# Design review: a nanobody against a DUF2833 protein

Target, a DUF2833 domain-containing protein from the Klebsiella/Raoultella group: MRKVEIVPVTEEHIAAMLPHVRQADRDEFMAAAGMQPAEVIVRAMKSASVSAAGLINGHVVTIFGISPASIITGRGIPWLLSTDLMEQQPVTFLRHCRPVLRDMSRGYRFLENYVDARNHAAKAWLHWLGFRLEDPAPYGLMGLPFHRFTMENKNV

Starting nanobody (VHH): QVQLVESGGGSVQPGGSLRLSCVVSGYTDDIYLMGWFRQVPGKGLEWVSGILSDGPKTYYADSVKGRFTISQDNAKNTVYLQMNSLKPEDTAMYYCAAFQFSASSFSLEAYWGKGTQVTVSS

Modelled complex:
Amino acid sequence: MRKVEIVPVTEEHIAAMLPHVRQADRDEFMAAAGMQPAEVIVRAMKSASVSAAGLINGHVVTIFGISPASIITGRGIPWLLSTDLMEQQPVTFLRHCRPVLRDMSRGYRFLENYVDARNHAAKAWLHWLGFRLEDPAPYGLMGLPFHRFTMENKNV
Amino acid sequence: QVQLVESGGGSVQPGGSLRLSCVVSGYTDDIYLMGWFRQVPGKGLEWVSGILSDGPKTYYADSVKGRFTISQDNAKNTVYLQMNSLKPEDTAMYYCAAFQFSASSFSLEAYWGKGTQVTVSS
């Protein structure tokens, strides 16, 4: 039986997750901005209005959140760093994510971010969570193809 | 608001050289990286080169490595693309882009120039 928990992020969660961040996420961070996962999580946590750690059987498999982009338009930036363990158990975790995404997004009219076209697991997860993905276009530091992805929250 | 103006395009014979310039103006704080992109009419946008605003790290598409050099002069808010050994395949509209952190300080937002034409033909 797999026990899924969604809890506040701690420094211990971050430290435990960083060595196990998926290679596709690492490649995405490097292609977009030339950043290592530690740099990415620091920036994400500093900017986040909401964040959480996802655990399976007590082991951190992801850290995710939403950072505000515009208070006037209600635009938010969803983000997620994931591990190989999350990729092994995606259905179990993703079913718990929908209510969490709904709760975290309640203050935002519009969610928007970019995903590396090579990051196939993340693209599948985003689609399953209800995001719309646009066709890929060159983006960021290395100009690799990225998909803009969006979700509109009409209840805000 | 970030504004970008490219210049230095023109016509040149194969094997020739051109130097493109991109002058950045407006609110330039938090520009994190700059890039050059190009487009042939009827085809998709192609990345050419990228540079981090604070440093020596430069990146090139395989098709231009060894021939093109990106550089910047932060005192003049200008990014350059030195294009040597030009080929007919390099014919395109060349665009400069600036990537700036959004208000969240997490995600990069792109701003584009209007482009400068490079034509390589005998």
């Amino acid at each position: 039986m797999r026990k899924v928990e969604i809890v506040p992020v701690t420094e211990e969660h971050i430290a435990a997750m960083l060595p196990h961040v998926r290679q596709a996420d690492r490649d995405e961070f490097m292609a977009a901005a030339g950043m290592q996962p530690a740099e990415v999580i620091v920036r994400a946590m500093k900017s986040a209005s909401v964040s959480a750690a996802g655990l399976i059987n007590g082991h951190v498999v992801t850290i995710f959140g939403i950072s505000p982009a515009s208070i006037i338009t209600g635009r938010g930036i969803p983000w997620l760093l994931s591990t190989d363990l999350m990729e092994q158990q995606p259905v179990t975790f993703l079913r718990h994510c929908r209510p969490v995404l709904r709760d975290m997004s309640r203050g935002y009219r519009f969610l928007e971010n970019y995903v590396d076209a090579r990051n196939h697991a993340a693209k599948a997860w985003l689609h399953w969570l209800g995001f719309r993905l646009e066709d890929p276009a060159p983006y960021g530091l290395m100009g690799l193809p990225f998909h803009r992805f969006t979700m509109e929250n009409k209840n805000v | 608001q970030v504004q970008l103006v490219e210049s230095g395009g023109g016509s040149v014979q194969p094997g020739g050289s051109l130097r493109l310039s991109c002058v950045v103006s407006g609110y330039t704080d938090d520009i994190y990286l700059m890039g050059w992109f190009r487009q042939v009419p009827g085809k998709g946008l192609e990345w050419v080169s990228g540079i981090l605003s604070d440093g020596p790290k430069t990146y090139y598409a395989d098709s231009v490595k060894g021939r093109f050099t990106i550089s910047q002069d932060n005192a003049k808010n200008t990014v350059y693309l030195q294009m040597n050994s030009l080929k007919p395949e390099d014919t395109a509209m060349y665009y400069c882009a600036a990537f700036q952190f959004s208000a969240s300080s997490f995600s990069l937002e792109a701003y584009w120039g209007k482009g400068t034409q490079v034509t390589v033909s005998s």

The site spanned the target's P138–G143 segment, a largely helical patch from A33 to A44, and strand residues I77 and W79. Binder L33, F37, L45, W47, L52, Y59 and F99 surrounded the segment, and the backbone of L108 hydrogen-bonded to it. Binder Y32, F101, F106 and S107 covered the rest.

Numbering is sequential along each chain rather than by an antibody scheme. Every structure and binding outcome here came from prediction, not measurement.

## 1. L33→M

Predicted binding for L33→M was worse than for the starting design, the initial reference. In CDR1, the leucine had rested against target G140 and L141, whereas the mutant could not be placed reliably. A branched side chain may have fitted this loop better than a flexible one.

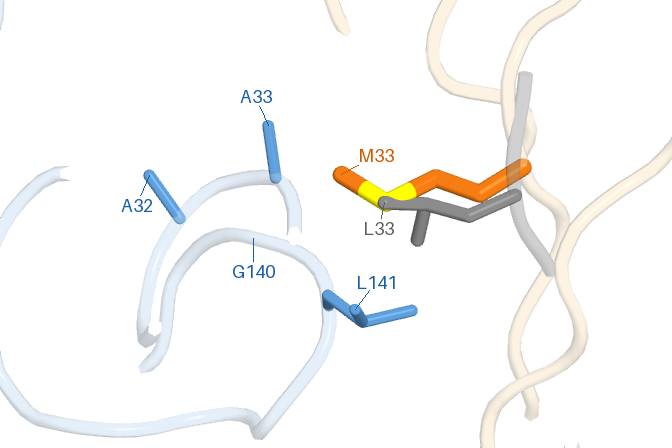
Binder L33→M near target A32, A33, G140 and L141, with the old side chain gray, the new one orange and target residues blue. Throughout, dashed lines are the polar contacts of just the one model drawn; some don't hold up in repeat predictions, and the text doesn't count them.

## 2. G50→P

With G50→P, modelled association was disfavored relative to the reference. This CDR2 glycine had only grazed target L141, and the mutant's binding position was uncertain. Proline may have strained the backbone or crowded its neighbors.

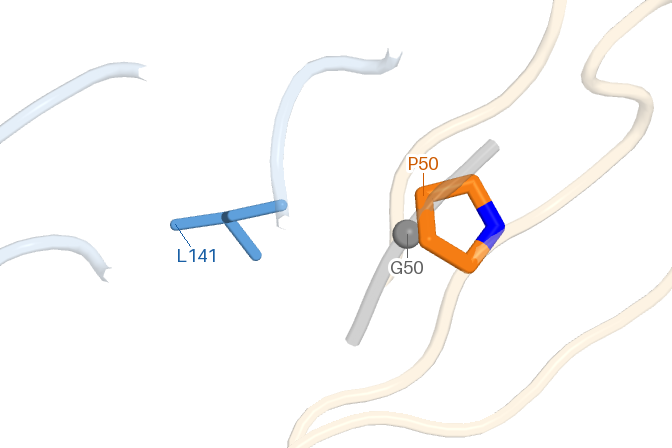
Binder G50→P beside target L141.

## 3. L52→W and S102→R

The mutant combining L52→W and S102→R showed reduced predicted binding. L52 in CDR2 had leaned on target L141, while S102 in CDR3 had brushed target I77. Both replacements added bulk, but no dependable complex emerged, and neither could be blamed alone.

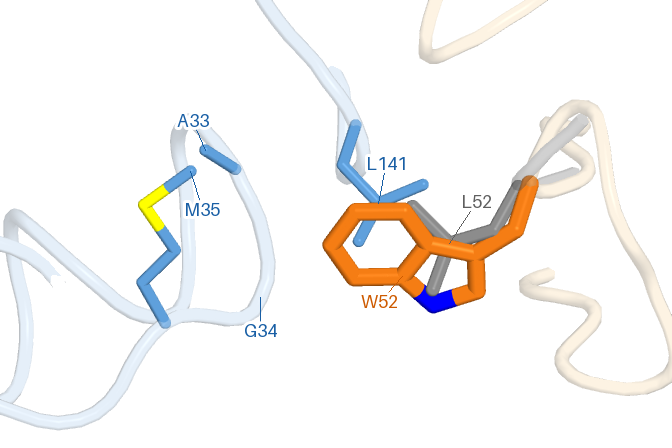
Binder L52→W, overlaid on the reference pose, with target A33, G34, M35 and L141.

## 4. F106→L

Engineered into the reference, F106→L tightened predicted binding and was carried forward. The CDR3 phenylalanine had contacted target V40, R43, A44 and W79. Leucine kept all but V40, and binder S104 gained a backbone hydrogen bond to target S47. The smaller hydrophobic residue may have let the loop settle more comfortably against the helix.

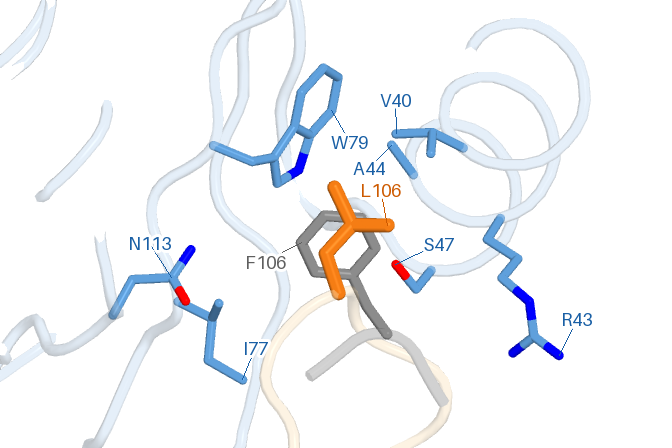
Binder F106→L among target V40, R43, A44, S47 and W79.

## 5. S107→M

S107→M came out a winner for predicted binding and joined the reference. This CDR3 serine had rested on target I77; methionine also reached target E112, N113 and Y114. Covering more of the strand surface plausibly outweighed a new, potentially repulsive approach of binder E109 to target E112.

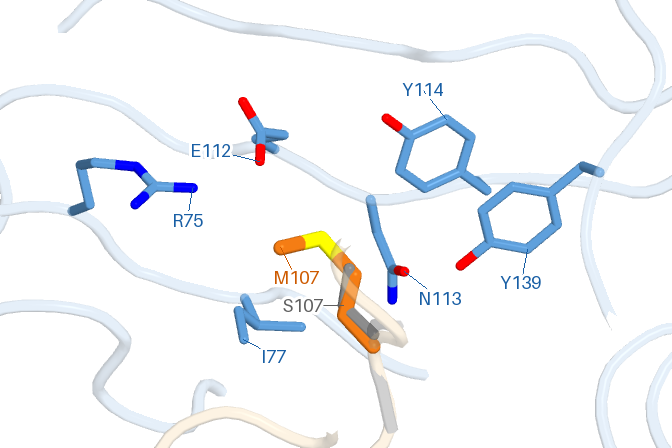
Binder S107→M with target I77, E112, N113 and Y114.

## 6. Y32→D and L106→G

Given Y32→D and L106→G, the mutant was expected to fall far short of the reference. Y32 in CDR1 had contacted target A33 and M35 and hydrogen-bonded to the A33 backbone. Aspartate instead formed a salt bridge with target R43. Glycine surrendered the leucine's packing, merely skimming target N113, and the binder shifted. The charge pair apparently could not compensate for the combined loss of hydrophobic surface.

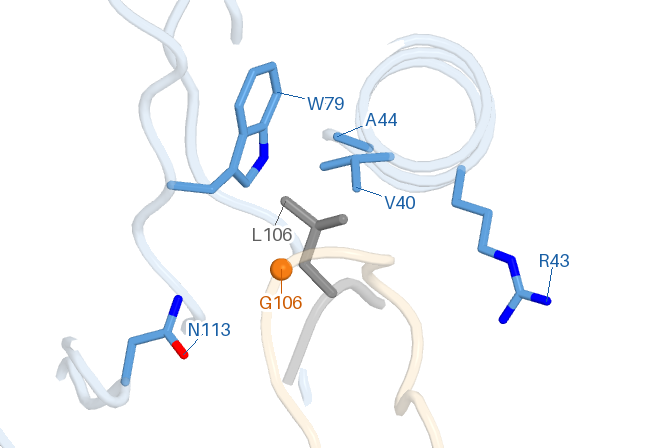
Binder L106→G with target R43, A44, W79 and N113.

## 7. Y32→W

Against the reference, Y32→W was computed to bind better, and it was kept. Tryptophan preserved the contacts with target A33 and M35 and the hydrogen bond to the A33 backbone, while binder L108 now also met A33. The larger ring may have given a snugger fit while still supplying a hydrogen-bond donor.

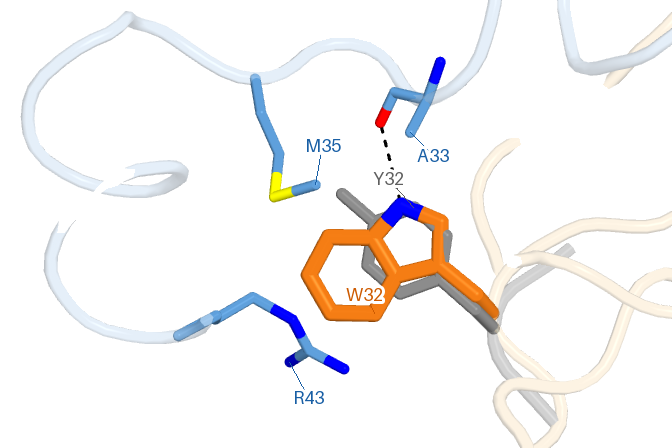
Binder Y32→W beside target A33, M35 and R43.

## 8. F99→A and L106→F

For the binder carrying F99→A and L106→F, predicted association was strongly disfavored. F99 in CDR3 had lain against target Y139 and G140, but alanine made no lasting contact. Binder F37 lost target P138, and binder L108 lost both target A33 and its hydrogen bond to Y139. Phenylalanine at 106 resumed its earlier, less favored arrangement. The wider losses suggested that F99 braced this region, although its mutation was not isolated.

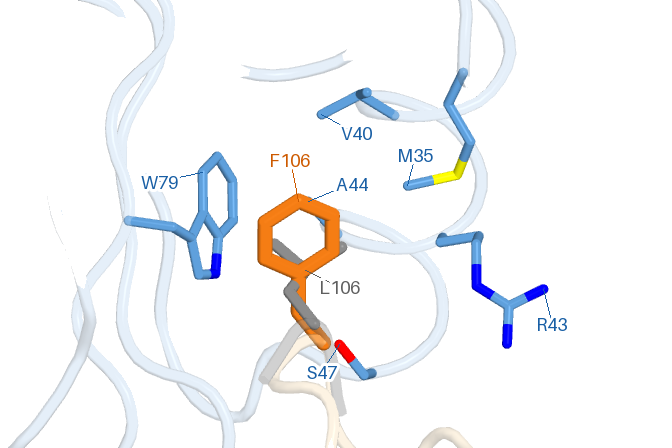
Binder L106→F with target V40, R43, A44 and W79.

## 9. L106→M and E109→L

The mutant with L106→M and E109→L showed essentially unchanged predicted binding, so the reference stood. Methionine matched leucine's contacts with target R43, A44 and W79. Replacing E109 in CDR3 removed both a salt bridge to target R75 and the like-charge approach to target E112, leaving no stable contact. Those effects may have cancelled.

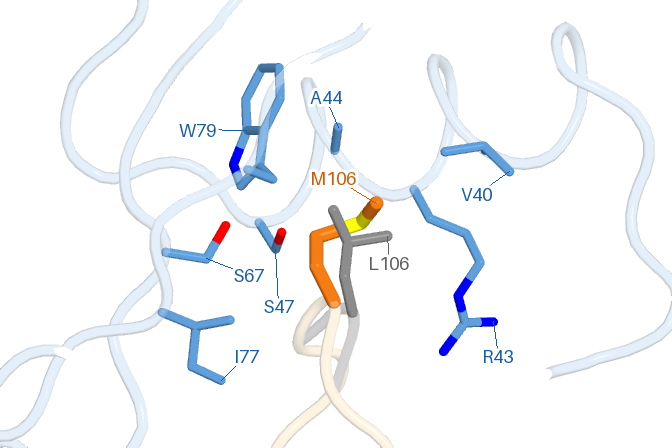
Binder L106→M with target R43, A44 and W79.

## 10. L33→K and L106→Y

Introduced together, L33→K and L106→Y greatly loosened predicted binding, and no trustworthy pose was found. Lysine put a charge where leucine had met target G140 and L141. Tyrosine put a bulky, polar-tipped ring where leucine had met target R43, A44 and W79. Either could have disrupted nonpolar packing.

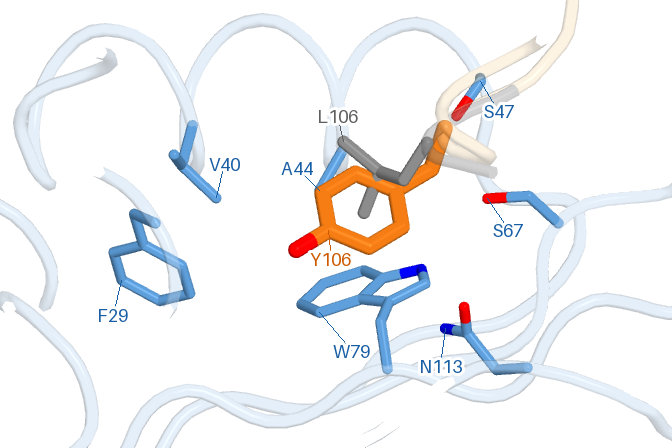
Binder L106→Y with target F29, V40, A44 and W79.

## 11. L33→G

L33→G was a heavy loser for predicted binding. Leucine's packing against target G140 and L141 dwindled to a faint touch on L141, and binder F99 lost target Y139. The leucine therefore appeared both to cover the target loop and to support F99.

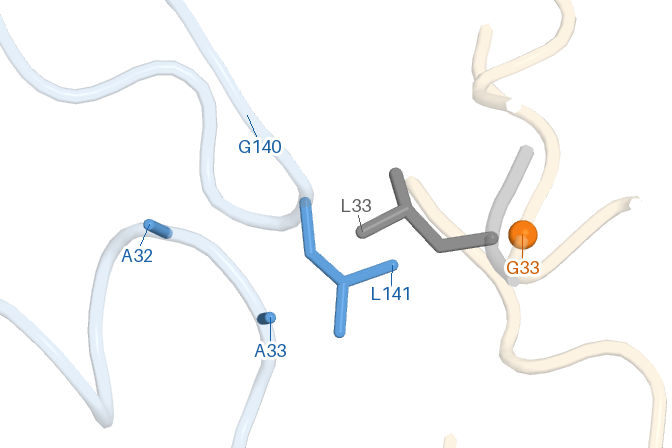
Binder L33→G near target A32, A33, G140 and L141.

## 12. L52→K

With L52→K, binding was expected to fall short of the reference. Lysine retained contact with target L141 and hydrogen-bonded to the backbone of target A33 and G34, while binder L33 gained contact with A33. However, binder W32 lost its hydrogen bond and its contacts with target A33 and M35. Lysine seemed to displace a more valuable partner.

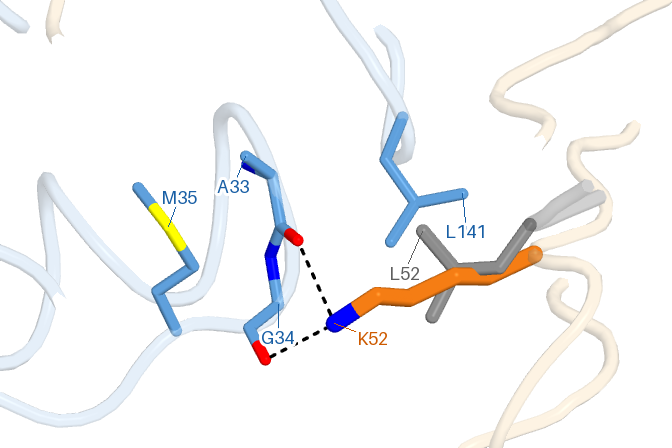
Binder L52→K with target A33, G34, M35 and L141.

## 13. F101→L

F101→L was roughly equivalent to the reference in predicted binding and was not adopted. This CDR3 phenylalanine had contacted target R43; leucine touched both R43 and M35. Binder W32 gained target R43, binder L108 settled against target Y139, and binder E109 was no longer close to target E112. These changes brought no net benefit, but the ring appeared dispensable.

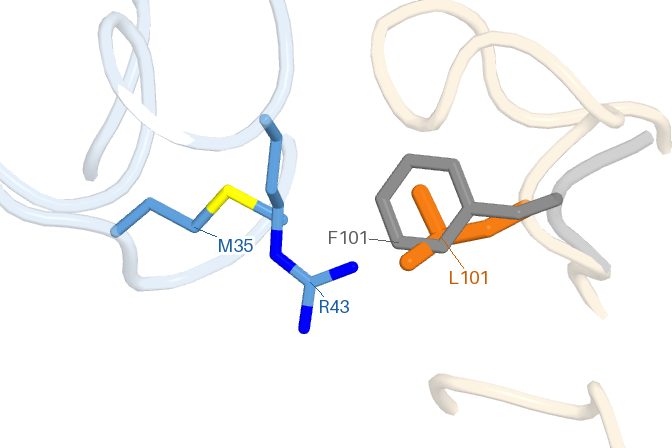
Binder F101→L beside target M35 and R43.

## 14. L108→I

For the binder carrying L108→I, modelled association was far less favorable. The CDR3 leucine had touched target A33 and hydrogen-bonded through its backbone to target Y139; the mutant had no reliable placement. Isoleucine branches closer to the backbone, which may have disturbed that geometry.

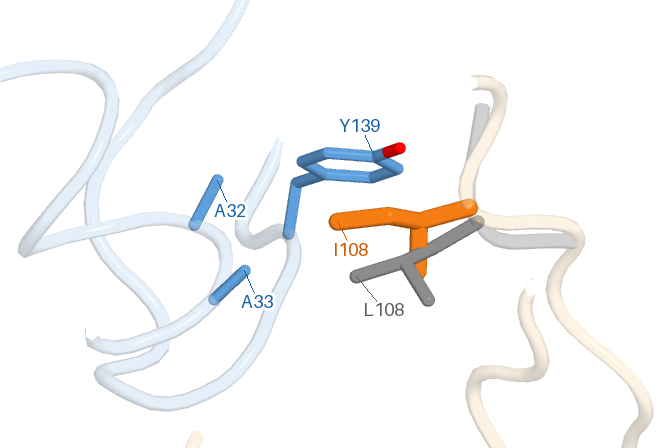
Binder L108→I with target A32, A33 and Y139.

## 15. F99→L and L106→F

The mutant pairing F99→L with L106→F showed sharply reduced predicted binding. Its pose was too uncertain for contacts to explain the result. Leucine may have been a poor substitute for a flat ring against target Y139 and G140, but the reversion at 106 probably contributed too.

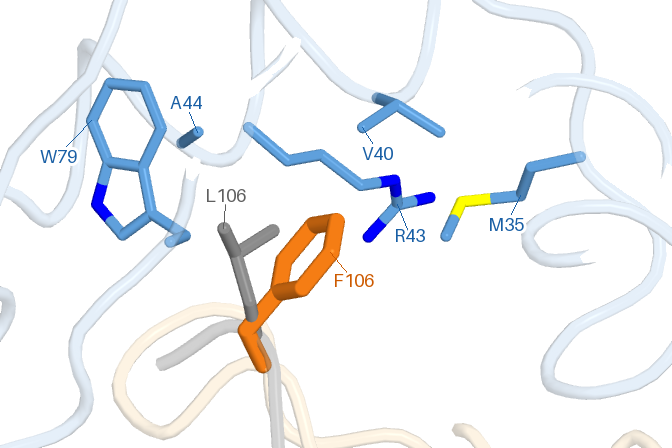
Binder L106→F with target M35, V40, R43, A44 and W79.

## 16. L52→V and L106→F

Built into the reference, L52→V and L106→F greatly weakened predicted binding. Valine still contacted target L141, but residue 106 left target R43 and A44 to lie against F29, V40, W79 and L81. Binder W32 lost its hold on target A33 and M35. Binder L33 and F101 gained target A33, and binder W47 hydrogen-bonded to the target L141 backbone, apparently without compensating. Neither mutation could be singled out.

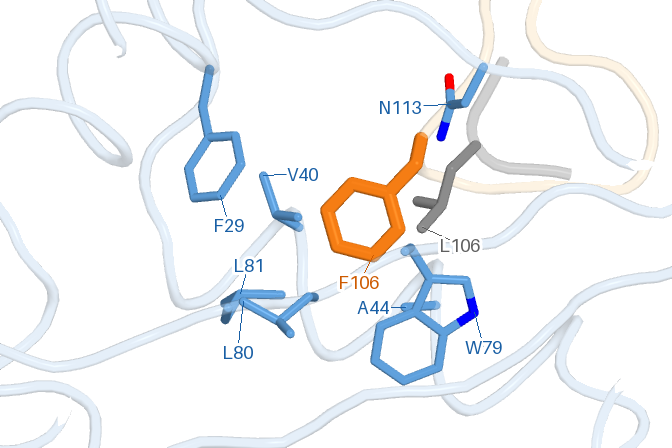
Binder L106→F with target F29, V40, W79 and L81.

## 17. I51→V and S105→K

I51→V with S105→K was a winner for predicted binding, and both were kept. Position 51 in CDR2 only grazed target L141 before and after. S105 in CDR3 had lightly touched target R43, S47, P68 and I77. K105 made a backbone hydrogen bond to R43, while binder S104 lost its bond to S47. The loop may have reseated, but this exchange did not clearly explain the gain, and neither mutation was tested alone.

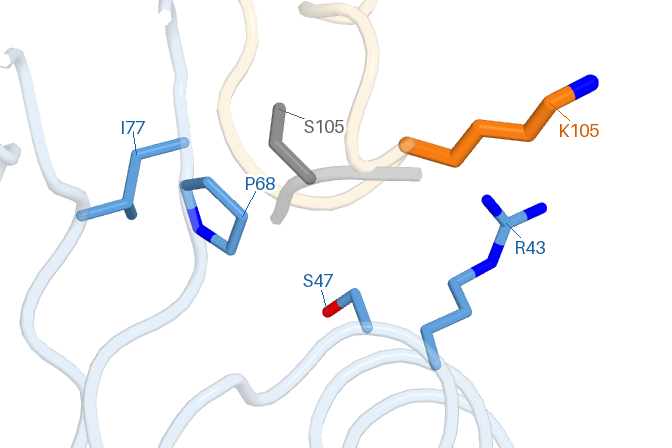
Binder S105→K with target R43, S47, P68 and I77.

## The final design

The best design carried Y32→W, I51→V, S105→K, F106→L and S107→M. It was predicted to bind far better than the start, with a confidently modelled interface.

Final sequence: QVQLVESGGGSVQPGGSLRLSCVVSGYTDDIWLMGWFRQVPGKGLEWVSGVLSDGPKTYYADSVKGRFTISQDNAKNTVYLQMNSLKPEDTAMYYCAAFQFSASKLMLEAYWGKGTQVTVSS

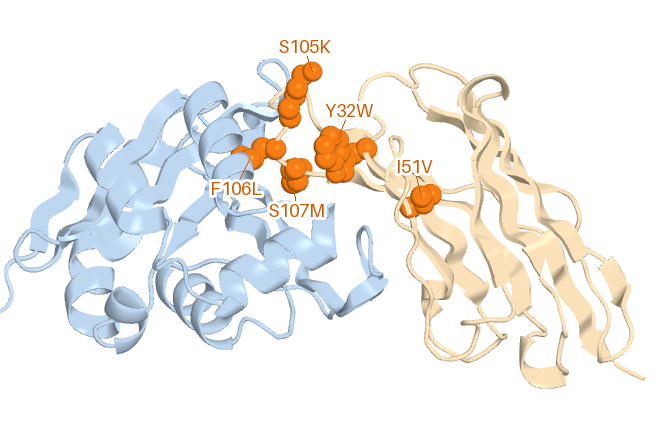
The final complex, with the target pale blue, the binder pale orange and side chains that differ from the start as orange spheres.

## What this target wants

Around target P138–G143, the predictions favored keeping the binder's hydrophobic set: leucines at 33, 52 and 108, and probably phenylalanine at 99. Binder F37, W47 and Y59 also contacted this segment but were never varied.

Elsewhere they favored tryptophan at binder position 32 against target A33, a medium aliphatic residue at 106 against target R43, A44 and W79, and methionine at 107 reaching target E112–Y114. Binder V51 and K105 were favored as a pair, while positions 101 and 109 appeared tolerant.

The predictions argued against proline at binder position 50, a return to phenylalanine at 106, and even conservative swaps at 33 and 108. They also disfavored mutants that gained polar contacts while giving up the aromatic contact between binder position 32 and target A33.